# Engineering a nanobody against Crl

The starting design was a 115-residue nanobody set against the strands and neighbouring loops of Crl, the sigma factor-binding protein of *Plesiomonas shigelloides*. Every structure and binding effect described here was computed, not measured.

Target sequence: MLVLGQPRSKLIRKLTALGPYLRESQCLEQQFFFDCLAVCANPRLPTEKREFWGWWLELQADADRQALTYQYRFGFYDKNGDWLEKPLPDKTIADEVHNTLRVFYPRLRQLLHSLEIELQPAPGVCGIDLNTAA

Starting nanobody: QVQLVESGGGLVQAGGSLRLSCAASGFTISSAFLAWYRQAPGKEREWVAAIYTRSNTIKYADSVKGRFTISRDNAKNTVYLQMNSLKPEDTAVYYCYVSTLLEYWGQGTQVTVSA

Here is the predicted structure of the unmutated complex.
Amino acid sequence: MLVLGQPRSKLIRKLTALGPYLRESQCLEQQFFFDCLAVCANPRLPTEKREFWGWWLELQADADRQALTYQYRFGFYDKNGDWLEKPLPDKTIADEVHNTLRVFYPRLRQLLHSLEIELQPAPGVCGIDLNTAA
Amino acid sequence: QVQLVESGGGLVQAGGSLRLSCAASGFTISSAFLAWYRQAPGKEREWVAAIYTRSNTIKYADSVKGRFTISRDNAKNTVYLQMNSLKPEDTAVYYCYVSTLLEYWGQGTQVTVSA
């Protein structure tokens, strides 16, 4: 299966190499899914009870634009790994969580550009500025 | 204890309908990745339908588009697969799959479609 002119298996391998964030079992057809457990809410808890502030990011192919469009949300992963869309609780946590995505995004964009694939926001995406070009 | 329990399988004639259910306990499905897979005898397990609950995106395999509908009821913590216009090639064991940060599989429910 090709995704924007690239073998899907090749694209999966390259996306996996960007970091530990790709959830391959949730990448169906031309859609790719990432999540990040960015900041532990209470590191004093036992590992199995720890909860995290973080994000998810979804890519969807758009052949007309030769692009993957992205959508993302910031929020909370509870001790069961369940996602809750909650406001980040303070500036320190927000800055750390935002920074993980700001570090990841340019690496994703550079990888996709090397494959002649554009990376563009999905319609209606609102959040922090991830794009270095005005 | 974490469990996924499928039900609603059985024997049905071609052109008929079945509704599969998958009840989850020990965790919540409201923000999980939800899917149905199936496995026919001698074949590899294949994806059938999925819900990305966080983005509200629904996907179907080409072989079932227009005939199957995946849905969920968060209050009952249950995922459904409505199967219409069933064909003999839909005969398989159907598995519920739920992924949070962990992956959970059901035991499977047999669906048999006779000519």
């Amino acid at each position: 299966m090709l995704v924007l002119g690239q073998p899907r298996s090749k694209l999966i391998r390259k996306l996996t190499a960007l970091g530990p964030y790709l959830r391959e079992s949730q990448c169906l057809e031309q859609q790719f899914f990432f999540d990040c457990l960015a900041v532990c809410a209470n590191p004093r808890l036992p590992t199995e009870k720890r909860e995290f502030w973080g994000w998810w990011l979804e890519l969807q192919a758009d052949a007309d634009r030769q692009a993957l469009t992205y959508q993302y949300r910031f929020g909370f992963y509870d001790k069961n790994g369940d996602w809750l869309e909650k406001p980040l609780p303070d500036k320190t946590i927000a800055d750390e969580v935002h920074n993980t995505l700001r570090v990841f995004y340019p690496r994703l964009r550079q990888l996709l550009h090397s494959l002649e694939i554009e990376l563009q926001p999905a319609p209606g995406v609102c959040g922090i500025d991830l794009n270095t070009a005005a | 204890q974490v469990q996924l329990v499928e039900s609603g399988g059985g024997l049905v004639q071609a052109g008929g309908s079945l509704r599969l259910s998958c009840a989850a306990s020990g965790f919540t499905i409201s923000s999980a990745f939800l899917a149905w897979y199936r496995q026919a005898p001698g074949k590899e397990r294949e994806w059938v339908a999925a819900i990305y609950t966080r983005s509200n995106t629904i996907k179907y395999a080409d072989s079932v588009k227009g005939r199957f509908t995946i849905s969920r009821d968060n209050a009952k913590n249950t995922v459904y697969l409505q199967m219409n216009s069933l064909k003999p090639e839909d005969t398989a064991v159907y598995y519920c799959y739920v992924s949070t940060l962990l992956e959970y599989w059901g035991q499977g429910t047999q669906v048999t479609v006779s000519a």

Residues are numbered sequentially along each chain, not by an antibody scheme.

The binder's CDR2 lay across the target's strands. There, binder Arg54 rested on target Phe33, Trp56 and Trp83, while binder Ser55 and Lys59 hydrogen-bonded to target Glu58 and Gln60, respectively. The target loop from Ser25 to Leu28 met binder Phe33 in CDR1, Trp47 in the framework, Tyr52 in CDR2, and Tyr97 and Ser99 in CDR3. Each chain had its own Phe33.

## Mutant 1: E103R

E103R yielded a binder predicted to grip the target more firmly than the starting design did. In CDR3, Glu103 had only grazed target Ser25, whereas the longer arginine packed against it.

Elsewhere, binder Arg54 gained a salt bridge with target Asp35, and binder Ala50 and Lys59 settled against target Leu28. Binder Tyr97 lost a hydrogen bond to target Ser25, though it was left with one to that residue's backbone, and binder Leu101 parted from target Leu37. The benefit may have come from this wider adjustment rather than from the arginine's own contact. The mutant became the running best.

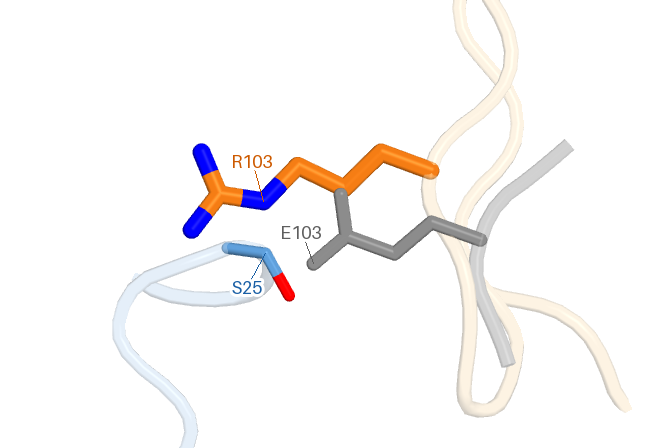
E103R beside target Ser25, with the old side chain in gray, the new one in orange and the target in blue. Here and below, any dashes link polar atoms that lie close in one sampled model; the description keeps to bonds found in a majority of the models.

## Mutant 2: F33Y

In comparison to the running best, the binder carrying F33Y showed a large loss of predicted affinity. Binder Phe33 had lain against target Gln26 and Leu28, but the mutant could not be placed reliably. Tyrosine adds only a hydroxyl, which suggests that the ring's tip had no room or no partner for a polar group. Phenylalanine stayed.

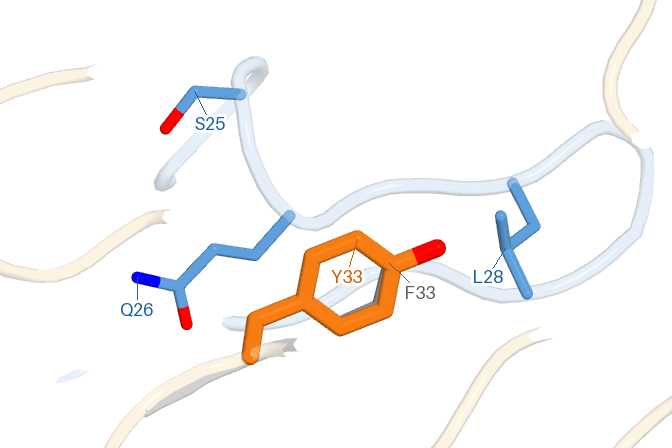
F33Y laid onto the earlier design's pose, with target Ser25, Gln26 and Leu28.

## Mutant 3: Y97D

With Y97D, predicted binding suffered badly. Tyr97 in CDR3 had hydrogen-bonded to the backbone of target Ser25, and no trustworthy arrangement emerged without it. Aspartate was probably too short to make that bond, and it put a charge where an aromatic ring had been. The swap was discarded.

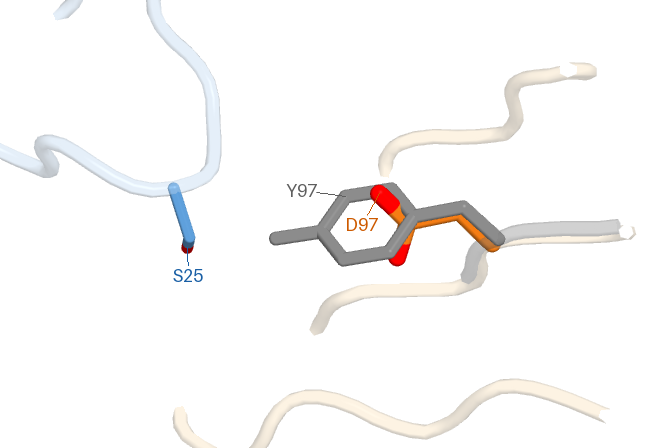
Y97D beside target Ser25.

## Mutant 4: Y52N and T100N

The complex bearing Y52N and T100N was predicted to be tighter than that of the running best. Tyr52 in CDR2 had hydrogen-bonded to the backbone of target Gln26 and touched target Gln26, Leu28, Gln31, Phe33 and Glu58. The smaller asparagine kept only the contact with target Phe33. In CDR3, Asn100 preserved the threonine's bond to target Gln26, which ran through the binder's backbone. Binder Arg54 gained packing against target Asp35 and lost it against Trp56.

A residue with many contacts thus proved replaceable, although neither swap could be credited alone. Both were carried forward with E103R.

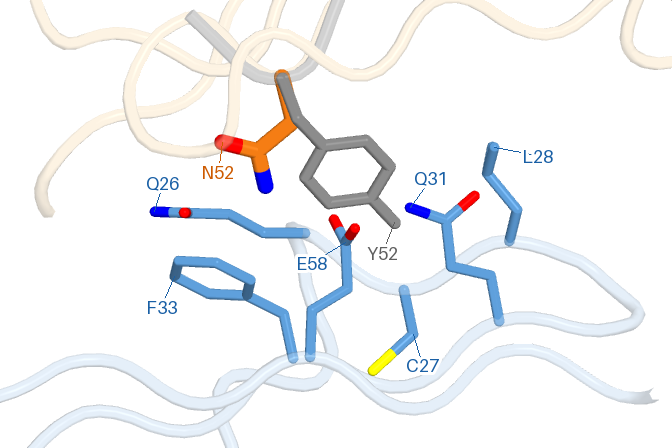
Y52N among target Gln26, Leu28, Gln31, Phe33 and Glu58.

## Mutant 5: F33Y

With F33Y present in the new running best, the binder's modelled hold loosened sharply. The phenylalanine had still rested on target Gln26 and Leu28, and the tyrosine version again had no dependable placement. Shrinking binder residue 52 had apparently not made the hydroxyl acceptable, and the swap was dropped.

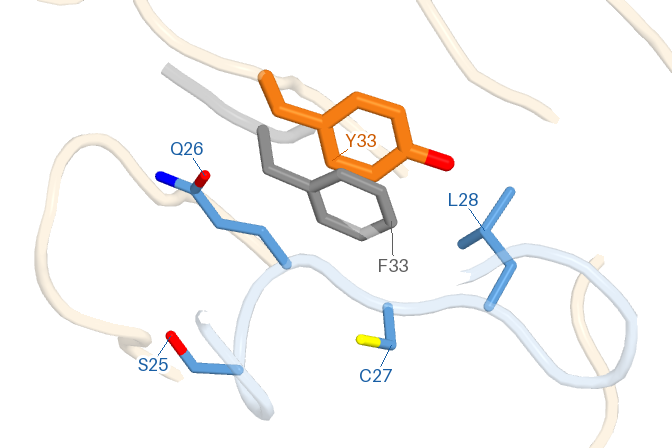
F33Y beside target Ser25, Gln26, Cys27 and Leu28.

## Mutant 6: S99D

The S99D form was predicted to grip the target about as tightly as the running best. Ser99 in CDR3 had touched and hydrogen-bonded to target Ser25. Aspartate bonded to both Ser25 and Gln26 of the target and shifted its packing to Gln26.

Binder Trp47 and Arg54 gained contacts with target Glu29 and Trp56, respectively, but binder Ala50, Tyr97 and Asn100 lost theirs with the target's Ser25 to Leu28 loop. Gains and losses seem to have cancelled, and serine was retained.

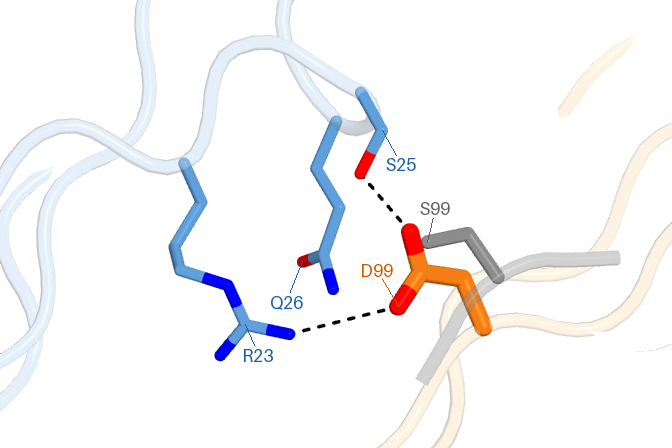
S99D near target Arg23, Ser25 and Gln26.

## Mutant 7: R54L

R54L yielded a binder expected to grip far less firmly than the running best. Arg54 in CDR2 had formed a salt bridge with target Asp35, hydrogen-bonded to target Gln26 and Tyr77, and lain against target Phe33 and Trp83. The mutant found no convincing position. Leucine offers hydrocarbon surface but neither charge nor side-chain hydrogen bonds, so the site probably needed arginine's polar end. Arginine stayed.

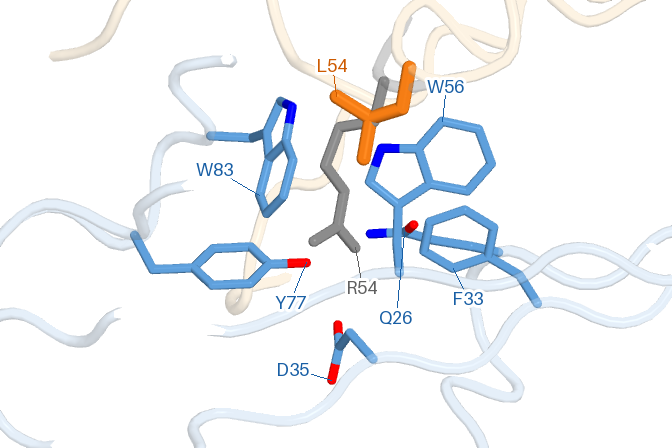
R54L among target Gln26, Phe33, Asp35, Trp56, Tyr77 and Trp83.

## Mutant 8: N100E

Compared with the running best, the binder carrying N100E showed a steep fall in computed affinity. Binder Asn100 had bonded to target Gln26 through its backbone, which glutamate could also supply, so that contact did not explain the result. The mutant's placement was uncertain, but repulsion from nearby target Asp82 is one possible cause. The swap was not kept.

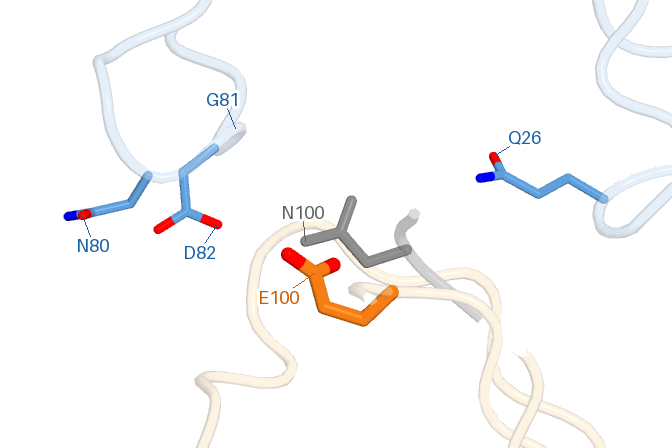
N100E laid onto the earlier design's pose, with target Gln26, Asn80, Gly81 and Asp82.

## Mutant 9: K59R

Under K59R, predicted binding suffered greatly. Lys59 in CDR2 had touched target Leu28 and hydrogen-bonded to target Gln60. Arginine kept both interactions and also reached target Gln31. Binder Asn100 gained hydrogen bonds to target Asp82 and the backbone of Asn80, while binder Arg54 traded packing on target Asp35 for Trp56.

These contacts did not account for the loss, a reminder that a busier interface need not be a better one. Lysine remained.

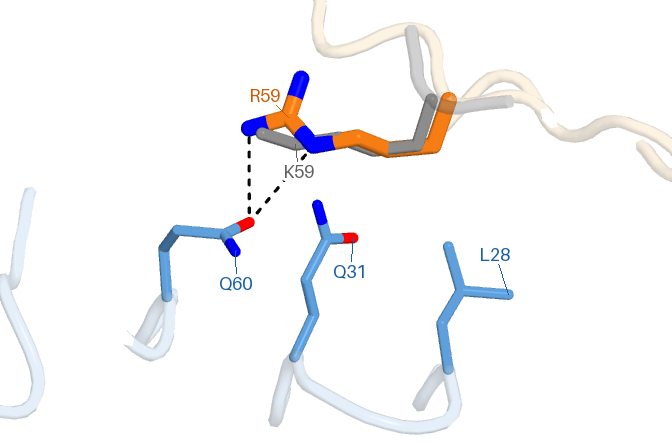
K59R with target Leu28, Gln31 and Gln60.

## Mutant 10: S55T

The complex bearing S55T was predicted to be much looser than that of the running best. Ser55 in CDR2 had sat against target Trp56 and hydrogen-bonded to target Glu58, and the mutant's position could not be settled. Threonine keeps the hydroxyl, so its extra methyl group may have crowded the site or disturbed the binder's loop. The swap was set aside.

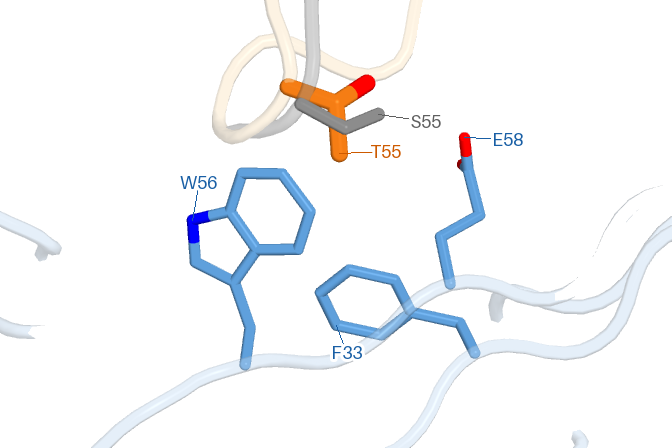
S55T beside target Phe33, Trp56 and Glu58.

## Mutant 11: S99K

Once S99K was present, the binder's predicted hold loosened greatly. Binder Ser99 had fitted against target Ser25 and bonded to it, whereas lysine gave no credible complex. Since aspartate had been tolerated here, the trouble was plausibly lysine's length, or its positive charge near target Arg23. The running best was unchanged.

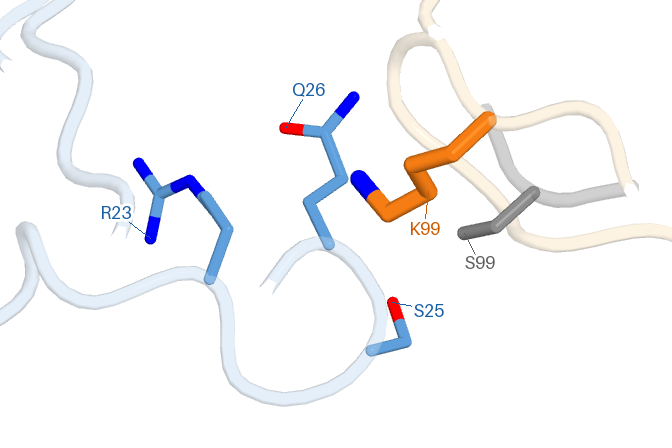
S99K near target Arg23, Ser25 and Gln26.

## Mutant 12: F33Y and R54E

The form with F33Y and R54E was predicted to grip far less tightly than the running best, and it could not be positioned with any certainty. F33Y altered the ring that had rested on target Gln26 and Leu28, while R54E put a negative charge where arginine had paired with target Asp35. Either could have done the damage. Because F33Y had fared so poorly alone, the pair revealed little about R54E, and neither was kept.

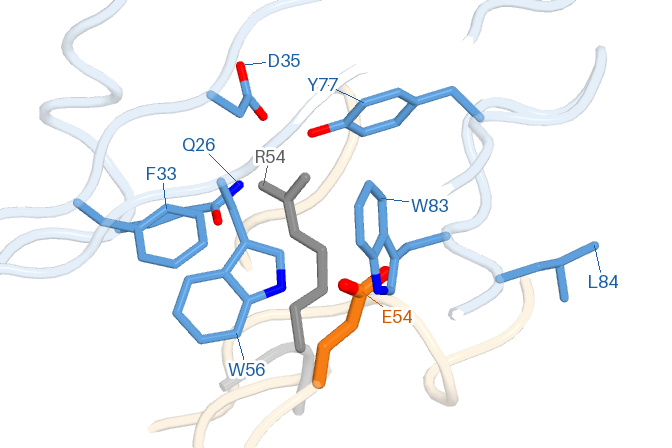
R54E laid onto the earlier design's pose, with target residues including Gln26, Phe33, Asp35, Tyr77 and Trp83.

## Mutant 13: N56G

N56G yielded a binder modelled as gripping more firmly than the running best. Neither asparagine nor glycine at this CDR2 position made a lasting contact with the target. However, binder Thr28 gained a hydrogen bond to target Asp82, and binder Arg54 regained its packing against target Trp56.

Glycine permits backbone angles that are costly for most residues, so it may have let the loop seat its contact residues more comfortably. N56G joined the running best.

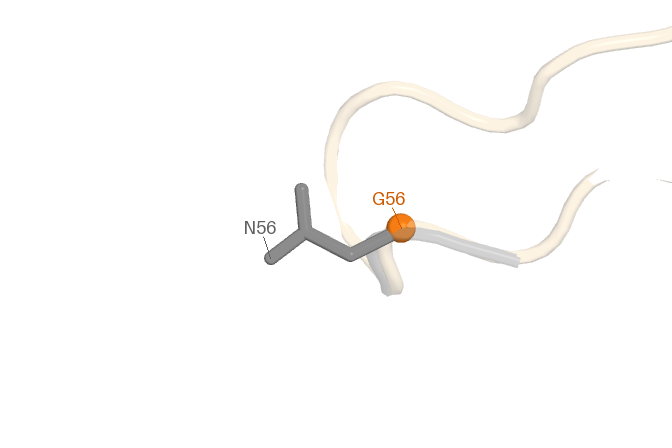
N56G, with no target residue close enough to be drawn.

## Mutant 14: R103T

Relative to the running best, the binder carrying R103T showed a gain in predicted affinity. Binder Arg103 had pressed against target Ser25, whereas threonine scarcely brushed it, and no other contact changed.

The contacts therefore did not explain the gain. Since arginine had improved on glutamate and threonine on arginine, the earlier benefit may have owed more to removing glutamate than to touching the target. Thr103 was carried forward.

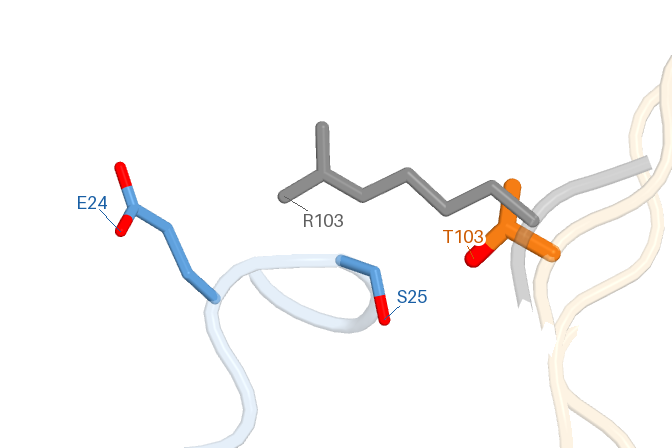
R103T near target Glu24 and Ser25.

## Mutant 15: S55I

In the case of S55I, computed binding suffered severely. Binder Ser55 had still touched target Trp56 and bonded to target Glu58, and no reliable fit was found for its replacement. Isoleucine lacks the hydroxyl and adds branched bulk, either of which could have been costly beside the target's glutamate. Serine stayed.

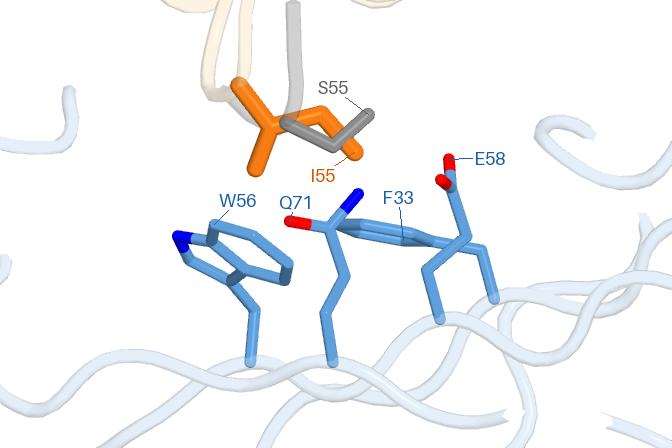
S55I laid onto the earlier design's pose, with target Phe33, Trp56, Glu58 and Gln71.

## Mutant 16: S55T

The complex bearing S55T, now alongside Gly56 and Thr103, was predicted to be far looser than that of the running best. This time the contacts could be read. Threonine kept serine's bond to target Glu58 and its packing on Trp56, and also pressed against target Phe33 and Glu58.

Meanwhile, binder Asn52 lost contact with target Phe33, and binder Arg54 lost its packing against target Asp35. The added methyl group may have won its contacts at its neighbours' expense. The swap was rejected.

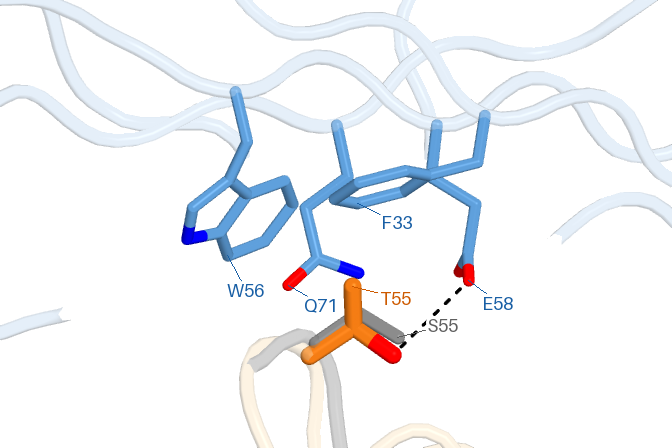
S55T among target Phe33, Trp56, Glu58 and Gln71.

## The final design and what Crl asks of a binder

The best design overall was mutant 14, which differed from the start by Y52N, N56G, T100N and E103T. It was predicted to bind far better than the starting nanobody, and its interface was modelled with confidence.

Final nanobody: QVQLVESGGGLVQAGGSLRLSCAASGFTISSAFLAWYRQAPGKEREWVAAINTRSGTIKYADSVKGRFTISRDNAKNTVYLQMNSLKPEDTAVYYCYVSNLLTYWGQGTQVTVSA

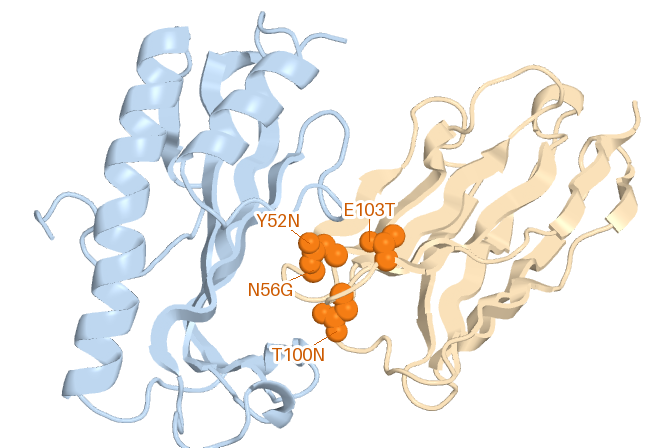
The final complex, with the target in pale blue, the binder in pale orange and the side chains that differ from the start as orange spheres.

Against the target's strands, the predictions favored arginine at binder position 54, where it could pair with target Asp35, hydrogen-bond to Gln26 and Tyr77, and lie among the target's aromatic rings. They also favored a small, unbranched serine at 55 to bond with target Glu58, and lysine over arginine at 59 to meet target Leu28 and Gln60.

Against the target's Ser25 to Leu28 loop, they favored phenylalanine at binder position 33, tyrosine at 97 and a short polar residue, serine or aspartate, at 99. Asparagines at 52 and 100 were supported as a pair. Glycine at 56 and threonine at 103 helped despite making little or no contact.

The changes to avoid in the binder, according to the predictions, were a ring hydroxyl at 33, loss of arginine at 54, branching at 55, lysine at 99, and acidic residues at 97 or 100. Even conservative swaps could be very costly within the contact surface, while positions at its margins left room for improvement.